# Interface mutations in a nanobody designed against a copper amine oxidase N-terminal domain-containing protein

Target sequence: YALPFKVTAENPQPTPKSVDKVSIVINNVHLKDTGYLKDGVSHLPIRAVTEAIGGKVEWHPDTKQVTVNGHDLKETIENGVSYAPARELATVLGLQVDWDGTTKTVKLSKGCECK

Starting nanobody sequence: EVQLVESGGGLVQAGDSLRLSCTASGRTLSDAYVAWFRQAPGKEREFVSVIYVRYGITDYADSVRGRFSISADSAKNTVYLQMNSLKPEDTAVYYCAVDTLLRDGNDYDEKTYDHWGQGTQVTVSS

Backbone model:
Amino acid sequence: YALPFKVTAENPQPTPKSVDKVSIVINNVHLKDTGYLKDGVSHLPIRAVTEAIGGKVEWHPDTKQVTVNGHDLKETIENGVSYAPARELATVLGLQVDWDGTTKTVKLSKGCECK
Amino acid sequence: EVQLVESGGGLVQAGDSLRLSCTASGRTLSDAYVAWFRQAPGKEREFVSVIYVRYGITDYADSVRGRFSISADSAKNTVYLQMNSLKPEDTAVYYCAVDTLLRDGNDYDEKTYDHWGQGTQVTVSS
């Protein structure tokens, strides 16, 4: 049932801005998996990131919790995938984290504490 | 709403130790990143140390690594900076800062932290 104007005044509410996808780079290698940005916080796919660096991920069905290297993470489940804040995940994995707001990219690295 | 109070600063001689405390009120630190920064006269504020209180995971600036130790007592809502083998170069106002929002940024950048104490003076004479 169309309005007389072509203007979208009765349009569905606009989708959130397109800043919701986050690219992931680990040691200068782009992952095919992406994260999402919400309220200034990038959320990364826990298993994809953790396994990319050889870490251990465990799912606990009875508590519905994800542990990474023995640490419980604050996860959000989207489409059957568990996500965690990038800084927290990097901390638990012993990675340095950088954010490039221009490219919407989280860069993770095993930084050397070079003296 | 969140208030941070530093204590433990003072005047000491090179080689001495001091322990700084940062006690929070208005919010628990249990899921927070808590960092110490310092600012010497005429210098920019610089990162010293950070702890993610939830897991006790720490990091340090290279200039203090091996001499300073950061720790937390979640029951007292307090973070400590143990400063050993102090040098005159460590003279500065030391600030406690907290990030509770986990916004994107790096742990070493002061802009990452959303609440700050007023600072405590540490003076190390030679």

The target is a copper amine oxidase N-terminal domain-containing protein from the Terrabacteria group, possibly a single domain of it. The site centres on its helical residues Arg87, Glu88, Thr91 and Val92, flanked by the loop from His71 to Lys74 and by strands carrying Val41, Ser42, Pro85 and Gln96 to Trp99. The binder, a 126-residue nanobody, meets this surface with all three CDRs. Residues are numbered sequentially along each chain, not by an antibody scheme.

All structures and binding changes described here are computational predictions, and none has been confirmed by measurement. Each trial modifies the working design, meaning the best design so far.

## CDR1 and CDR2 on the target helix

Trial 1 makes Tyr33→Glu in CDR1. The tyrosine lies against target Arg87 and hydrogen-bonds to its backbone and to target Thr91. The mutation is predicted to be strongly affinity-reducing and is discarded. No reliable bound arrangement emerges, but glutamate probably cannot replace the ring's packing, and it would bring negative charge near target Glu88.

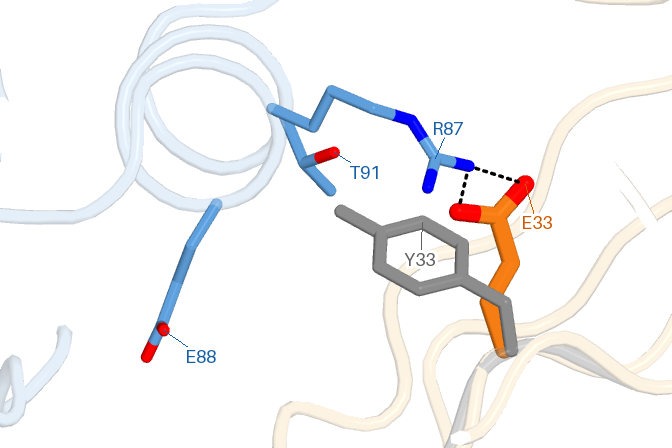
Binder Tyr33→Glu is shown with the old side chain in gray, the new one in orange, and target Arg87, Glu88 and Thr91 in blue. The close-ups each come from a single predicted structure, whose polar contacts are dashed; the text goes by what most predictions agree on, which may be fewer bonds.

Trial 2 combines Tyr55→Asp in CDR2 with Tyr108→Leu in CDR3. Tyr55 rests on target His71, Glu88 and Val92 and hydrogen-bonds to Glu88 and the Asp72 backbone, while Tyr108 only grazes target Gln96. In predicted binding, the variant falls far short of the working design and is dropped. Its placement on the target is uncertain. An aspartate beside target Glu88 is a plausible cause, although the two mutations cannot be separated.

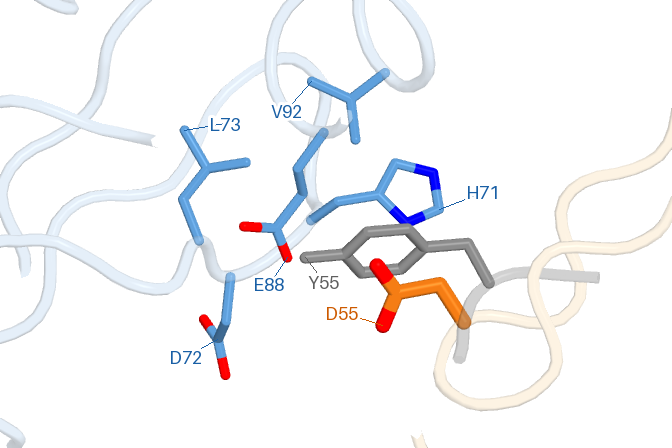
Binder Tyr55→Asp is shown with target His71, Asp72, Leu73, Glu88 and Val92.

## The flanks at target Lys74 and Val97

Trial 3 pairs Asp31→Ile in CDR1 with Gly105→Tyr in CDR3. Asp31 forms a salt bridge with target Lys74, and Gly105 lightly contacts target Arg87, Val97 and Trp99. With both mutations, the complex is expected to be about as stable as before, so the working design stays unchanged. Ile31 has no lasting target contact, and Tyr105 only skims the surface. Binder Asn106 gains a backbone hydrogen bond with target Val97, while binder Tyr55 and Asp104 lose hydrogen bonds to target Glu88 and Gly40, respectively. Gains and losses may cancel.

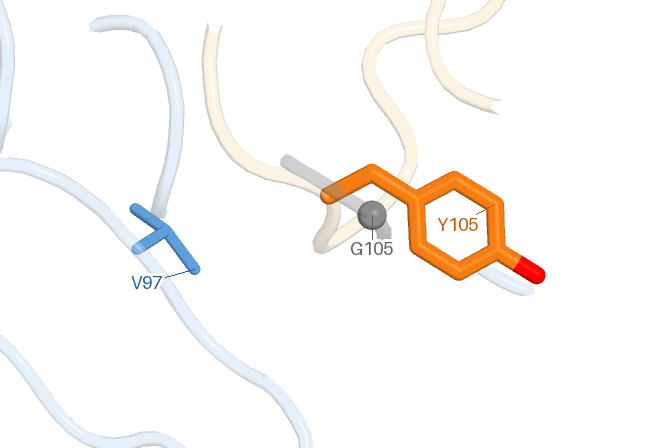
Binder Gly105→Tyr is shown beside target Val97.

Trial 4 introduces Asn106→Pro in CDR3, where the asparagine makes marginal contact with target Val97 and Asp98. Carrying proline, the binder forms a much stronger predicted interaction than the working design, and the mutation is kept. Pro106 sits against target Asp98, and binder Asp107 now packs against and hydrogen-bonds to target Gln96, although binder Asp104 loses contacts with target Gly40 and Val41. Proline restricts the backbone and may hold CDR3 in a shape that suits this strand.

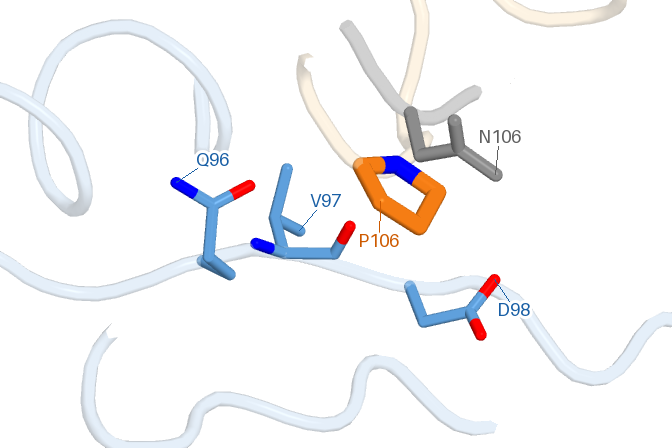
Binder Asn106→Pro is shown with target Gln96, Val97 and Asp98.

## Aromatic side chains around the helix

Trial 5 tests Tyr33→Asp. In the working design, this tyrosine packs against target Arg87 and Thr91 and retains its hydrogen bonds to both. The prediction classes the mutation as strongly affinity-reducing, and Tyr33 stays. The variant has no dependable pose. Aspartate is probably too short to reproduce the tyrosine's contacts, and its charge may be unwelcome near target Glu88.

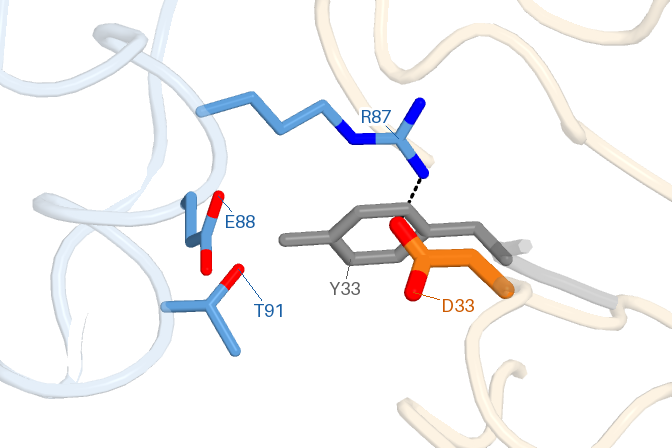
Binder Tyr33→Asp is shown with target Arg87, Glu88 and Thr91.

Trial 6 makes Tyr55→Phe. The tyrosine contacts target His71, Leu73, Glu88 and Val92, with hydrogen bonds to Glu88 and the Asp72 backbone. The variant outperforms the working design in computed binding and replaces it. Phe55 keeps the packing without the hydrogen bonds. Elsewhere, binder Asp31 gains packing against target Lys74, and binder Tyr108 loses it against target Cys114. The ring appears to be what matters in this partly nonpolar patch, where a hydroxyl may not repay the cost of leaving water.

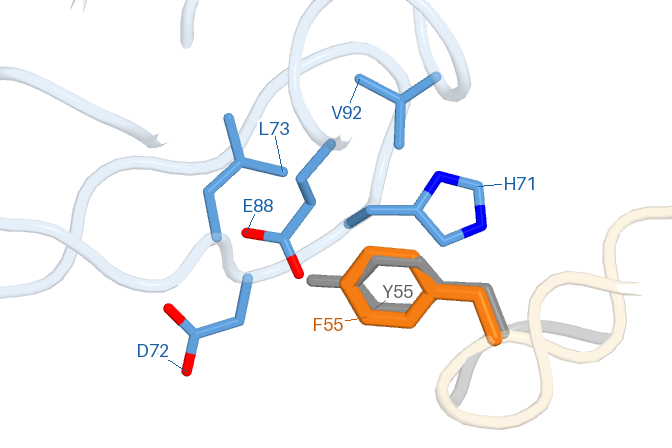
Binder Tyr55→Phe is shown with target His71, Asp72, Leu73, Glu88 and Val92.

## The surface around target Val41 and Ser42

Trial 7 combines Asp104→Leu and Gly105→Arg in CDR3. Asp104 hydrogen-bonds to the side chain and backbone of target Ser42, while Gly105 brushes target Arg87 and Val97. If the binder acquires both, the complex is predicted to be far less stable, and neither is retained. The new contacts cannot be assigned with confidence. Leucine cannot make the aspartate's side-chain hydrogen bonds and arginine may crowd the loop, so either could be responsible.

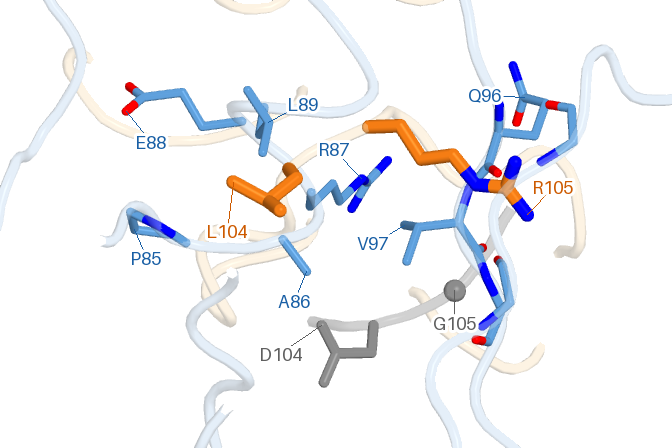
Binder Asp104→Leu and Gly105→Arg are overlaid on the earlier design's pose, near target residues including Arg87, Gln96, Val97 and Asp98.

Trial 8 makes Leu101→Thr at a CDR3 position in faint contact with target Val41. With threonine, the modelled interaction is weaker than that of the working design, so leucine remains. Thr101 touches Val41 just as faintly, and binder Asp104 gains packing against target Trp99. These contacts do not explain the decline.

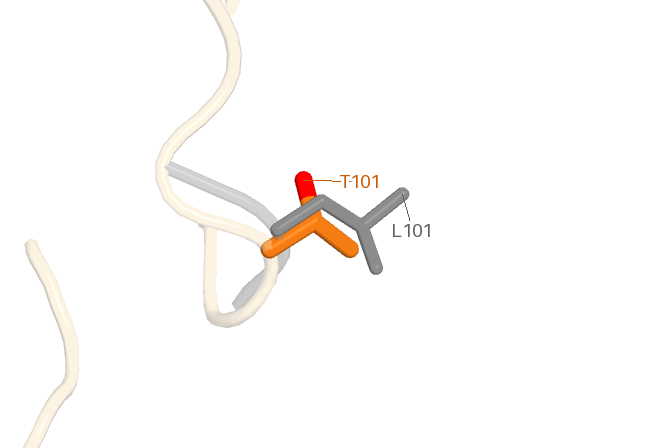
Binder Leu101→Thr is shown with no target residue close enough to be drawn.

Trial 9 pairs Tyr52→Gln in CDR2 with Asp104→Trp. Tyr52 lies across target Glu88 and Thr91 and hydrogen-bonds to Glu88, while Asp104 bonds to target Ser42. The pair is predicted to be strongly affinity-reducing and is set aside. Trp104 spreads over target Ser42, Ala86, Val97, Trp99 and Val106, but Gln52 scarcely reaches the helix, and the hydrogen bonds at both positions disappear. The added nonpolar contact apparently fails to offset the combined losses.

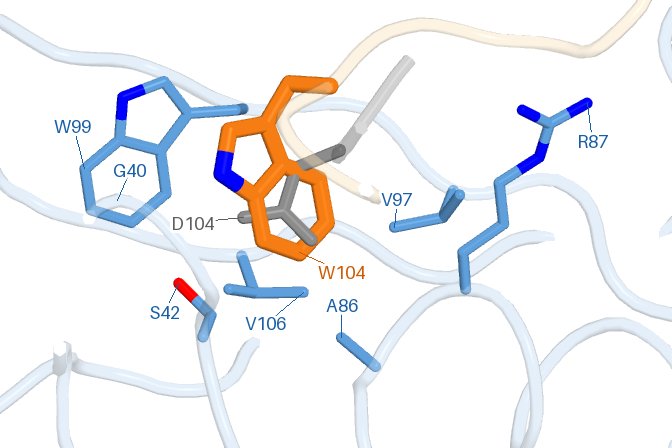
Binder Asp104→Trp is shown among target residues including Ser42, Ala86, Val97, Trp99 and Val106.

## Contacts around target Arg87

Trial 10 introduces Tyr33→His, replacing the ring that packs against and hydrogen-bonds to target Arg87 and Thr91. The variant's predicted binding lags far behind that of the working design, and it is not kept. His33 still lies against Arg87 and bonds to Thr91, but loses the bond to the Arg87 backbone and the packing against Thr91. Binder Tyr113 also loses its hydrogen bond to target Arg87. A smaller polar ring seems to lack the necessary reach.

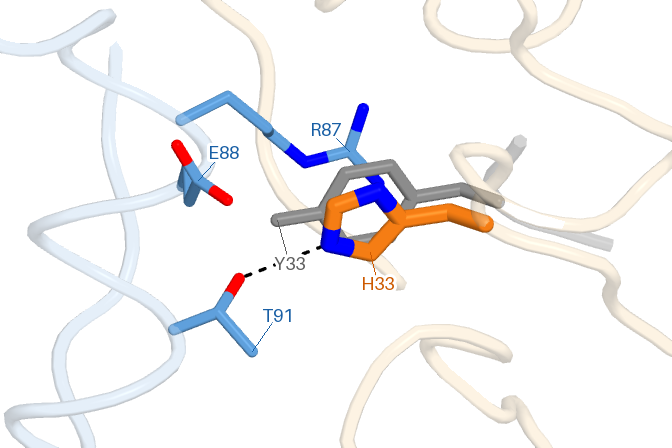
Binder Tyr33→His is shown with target Arg87, Glu88 and Thr91.

Trial 11 combines Tyr33→Trp with Asp107→Glu. Tyr33 spans target Arg87 and Thr91, while Asp107, in CDR3, forms a salt bridge with Arg87 and hydrogen bonds with target Gln96. With these mutations the complex is expected to be much less stable, and both are discarded. No trustworthy pose is obtained. Each mutation preserves chemical class but adds size, which suggests a tight geometric requirement at one or both positions.

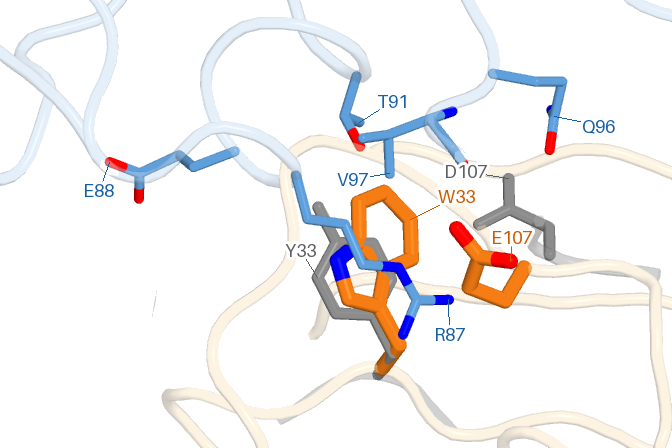
Binder Tyr33→Trp and Asp107→Glu are overlaid on the earlier design's pose, with target Arg87, Glu88, Thr91, Gln96 and Val97.

Trial 12 makes Gly105→Leu, where glycine just reaches target Arg87 and Val97. Carrying leucine, the binder has a far weaker predicted interaction than the working design, and glycine stays. The variant cannot be placed reliably. The loop may need glycine's small size or backbone freedom. Tyrosine is tolerated here in trial 3, alongside Asp31→Ile and before Pro106 is present, so any such need may depend on the neighbouring proline.

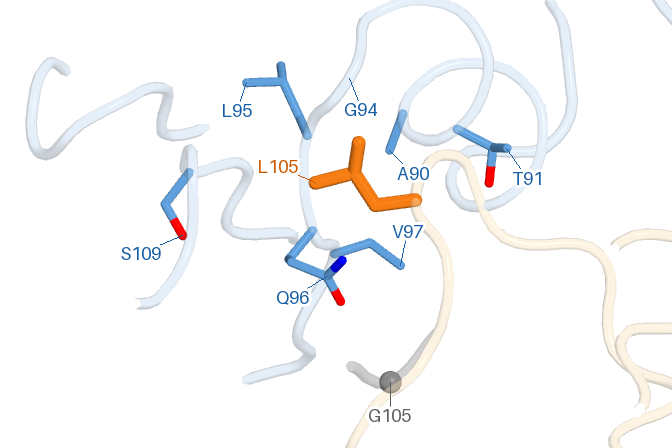
Binder Gly105→Leu is overlaid on the earlier design's pose, near target residues including Thr91, Gly94, Leu95, Gln96 and Val97.

## The interface rim and its neighbours

Trial 13 pairs Asp59→Arg in CDR2 with Leu102→Tyr in CDR3. Asp59 hardly touches target Gln96, and Leu102 rests on target Pro85. The variant surpasses the working design in predicted binding, and both mutations are carried forward. Arg59 hydrogen-bonds to the backbone of target Gly94 and lies along Gln96, while Tyr102 covers target Lys74, Pro85 and Glu88. Both longer side chains reach additional surface, which probably explains the gain, although their separate contributions are unknown.

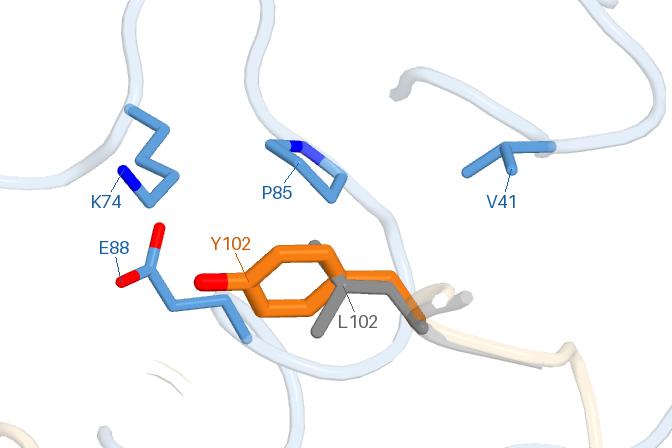
Binder Leu102→Tyr is shown with target Val41, Lys74, Pro85 and Glu88.

Trial 14 tests Gly105→Val, with the glycine now in light contact with target Arg87, Val97 and Asp98. The mutation is computed to be strongly affinity-reducing and is dropped. Val105 itself makes little contact. Although binder residues 102 to 104 gain contacts, binder Asp107 loses its salt bridge to target Arg87, and both it and binder Arg59 stop packing against target Gln96. A β-branched residue next to Pro106 may distort the loop.

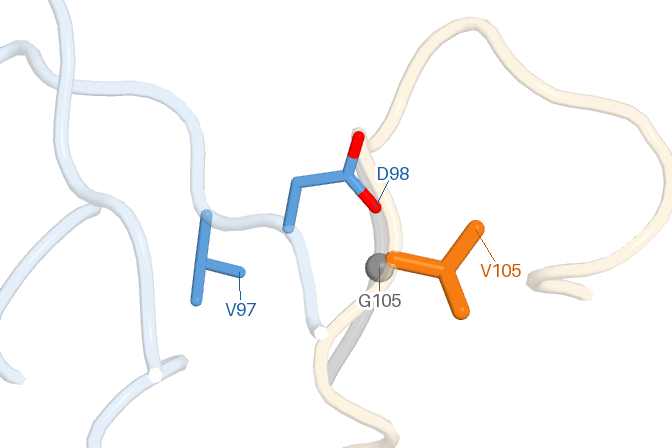
Binder Gly105→Val is shown with target Val97 and Asp98.

Trial 15 combines Arg59→Thr and Tyr108→Thr. Arg59 engages target Gly94 and Gln96, while Tyr108 now lies against target Gln96, Cys112 and Lys115 and hydrogen-bonds to the Cys112 backbone. With both threonines, the complex is predicted to be less stable, and neither is adopted. Thr59 has no persistent contact, and Thr108 packs only against target Cys114. The shorter side chains probably cover too little of the rim.

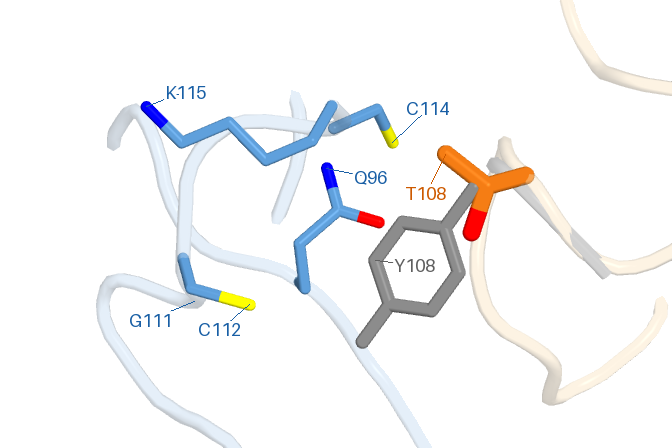
Binder Tyr108→Thr is shown with target Gln96, Gly111, Cys112, Cys114 and Lys115.

Trial 16 pairs Tyr33→Asn with the reversion Tyr102→Leu. Tyr33 engages target Arg87 and Thr91, and Tyr102 contacts target Lys74, Pro85 and Glu88. The resulting binder's modelled interaction is far weaker than that of the working design, which is retained. The pose shifts, both new residues merely graze the target, and binder Tyr52 loses its hold on target Glu88. The other Tyr33 variants suggest that losing this tyrosine contributes, but this trial does not isolate it.

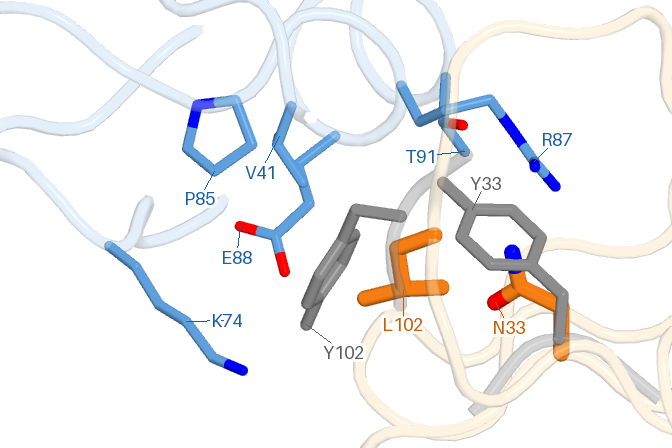
Binder Tyr102→Leu and Tyr33→Asn are shown with target Val41, Lys74, Pro85, Arg87, Glu88 and Thr91.

## The complete interface

The best design overall comes from trial 13 and carries Tyr55→Phe, Asp59→Arg, Leu102→Tyr and Asn106→Pro. Its predicted binding is far better than that of the starting nanobody, and its interface is modelled with confidence.

Final nanobody sequence: EVQLVESGGGLVQAGDSLRLSCTASGRTLSDAYVAWFRQAPGKEREFVSVIYVRFGITRYADSVRGRFSISADSAKNTVYLQMNSLKPEDTAVYYCAVDTLYRDGPDYDEKTYDHWGQGTQVTVSS

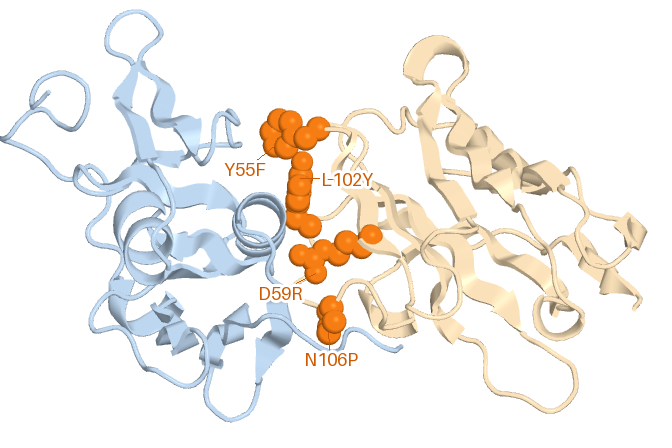
The final complex is shown with the target in pale blue, the binder in pale orange, and side chains that differ from the start as orange spheres.

The predictions favor an aromatic core on the target helix: binder Tyr33 across target Arg87 and Thr91, binder Tyr52 bonded to target Glu88, and binder Phe55 and Ile57 against target Val92. Complementary charges surround this core, with binder Asp99 and Asp107 at target Arg87, binder Arg54 at target Glu88, and binder Asp31 at target Lys74. In CDR3 they favor proline at 106, the largest gain from a single mutation, with glycine before it and leucine at 101. Paired mutations also suggest a hydrogen-bonding aspartate at 104 and long side chains at the rim, namely binder Arg59, Tyr102 and Tyr108.

The predictions disfavor every tested replacement of binder Tyr33, and added bulk at 105 once Pro106 is present. Less directly, they argue against acidic side chains near target Glu88 and against trading the hydrogen bonds to target Ser42 for nonpolar bulk.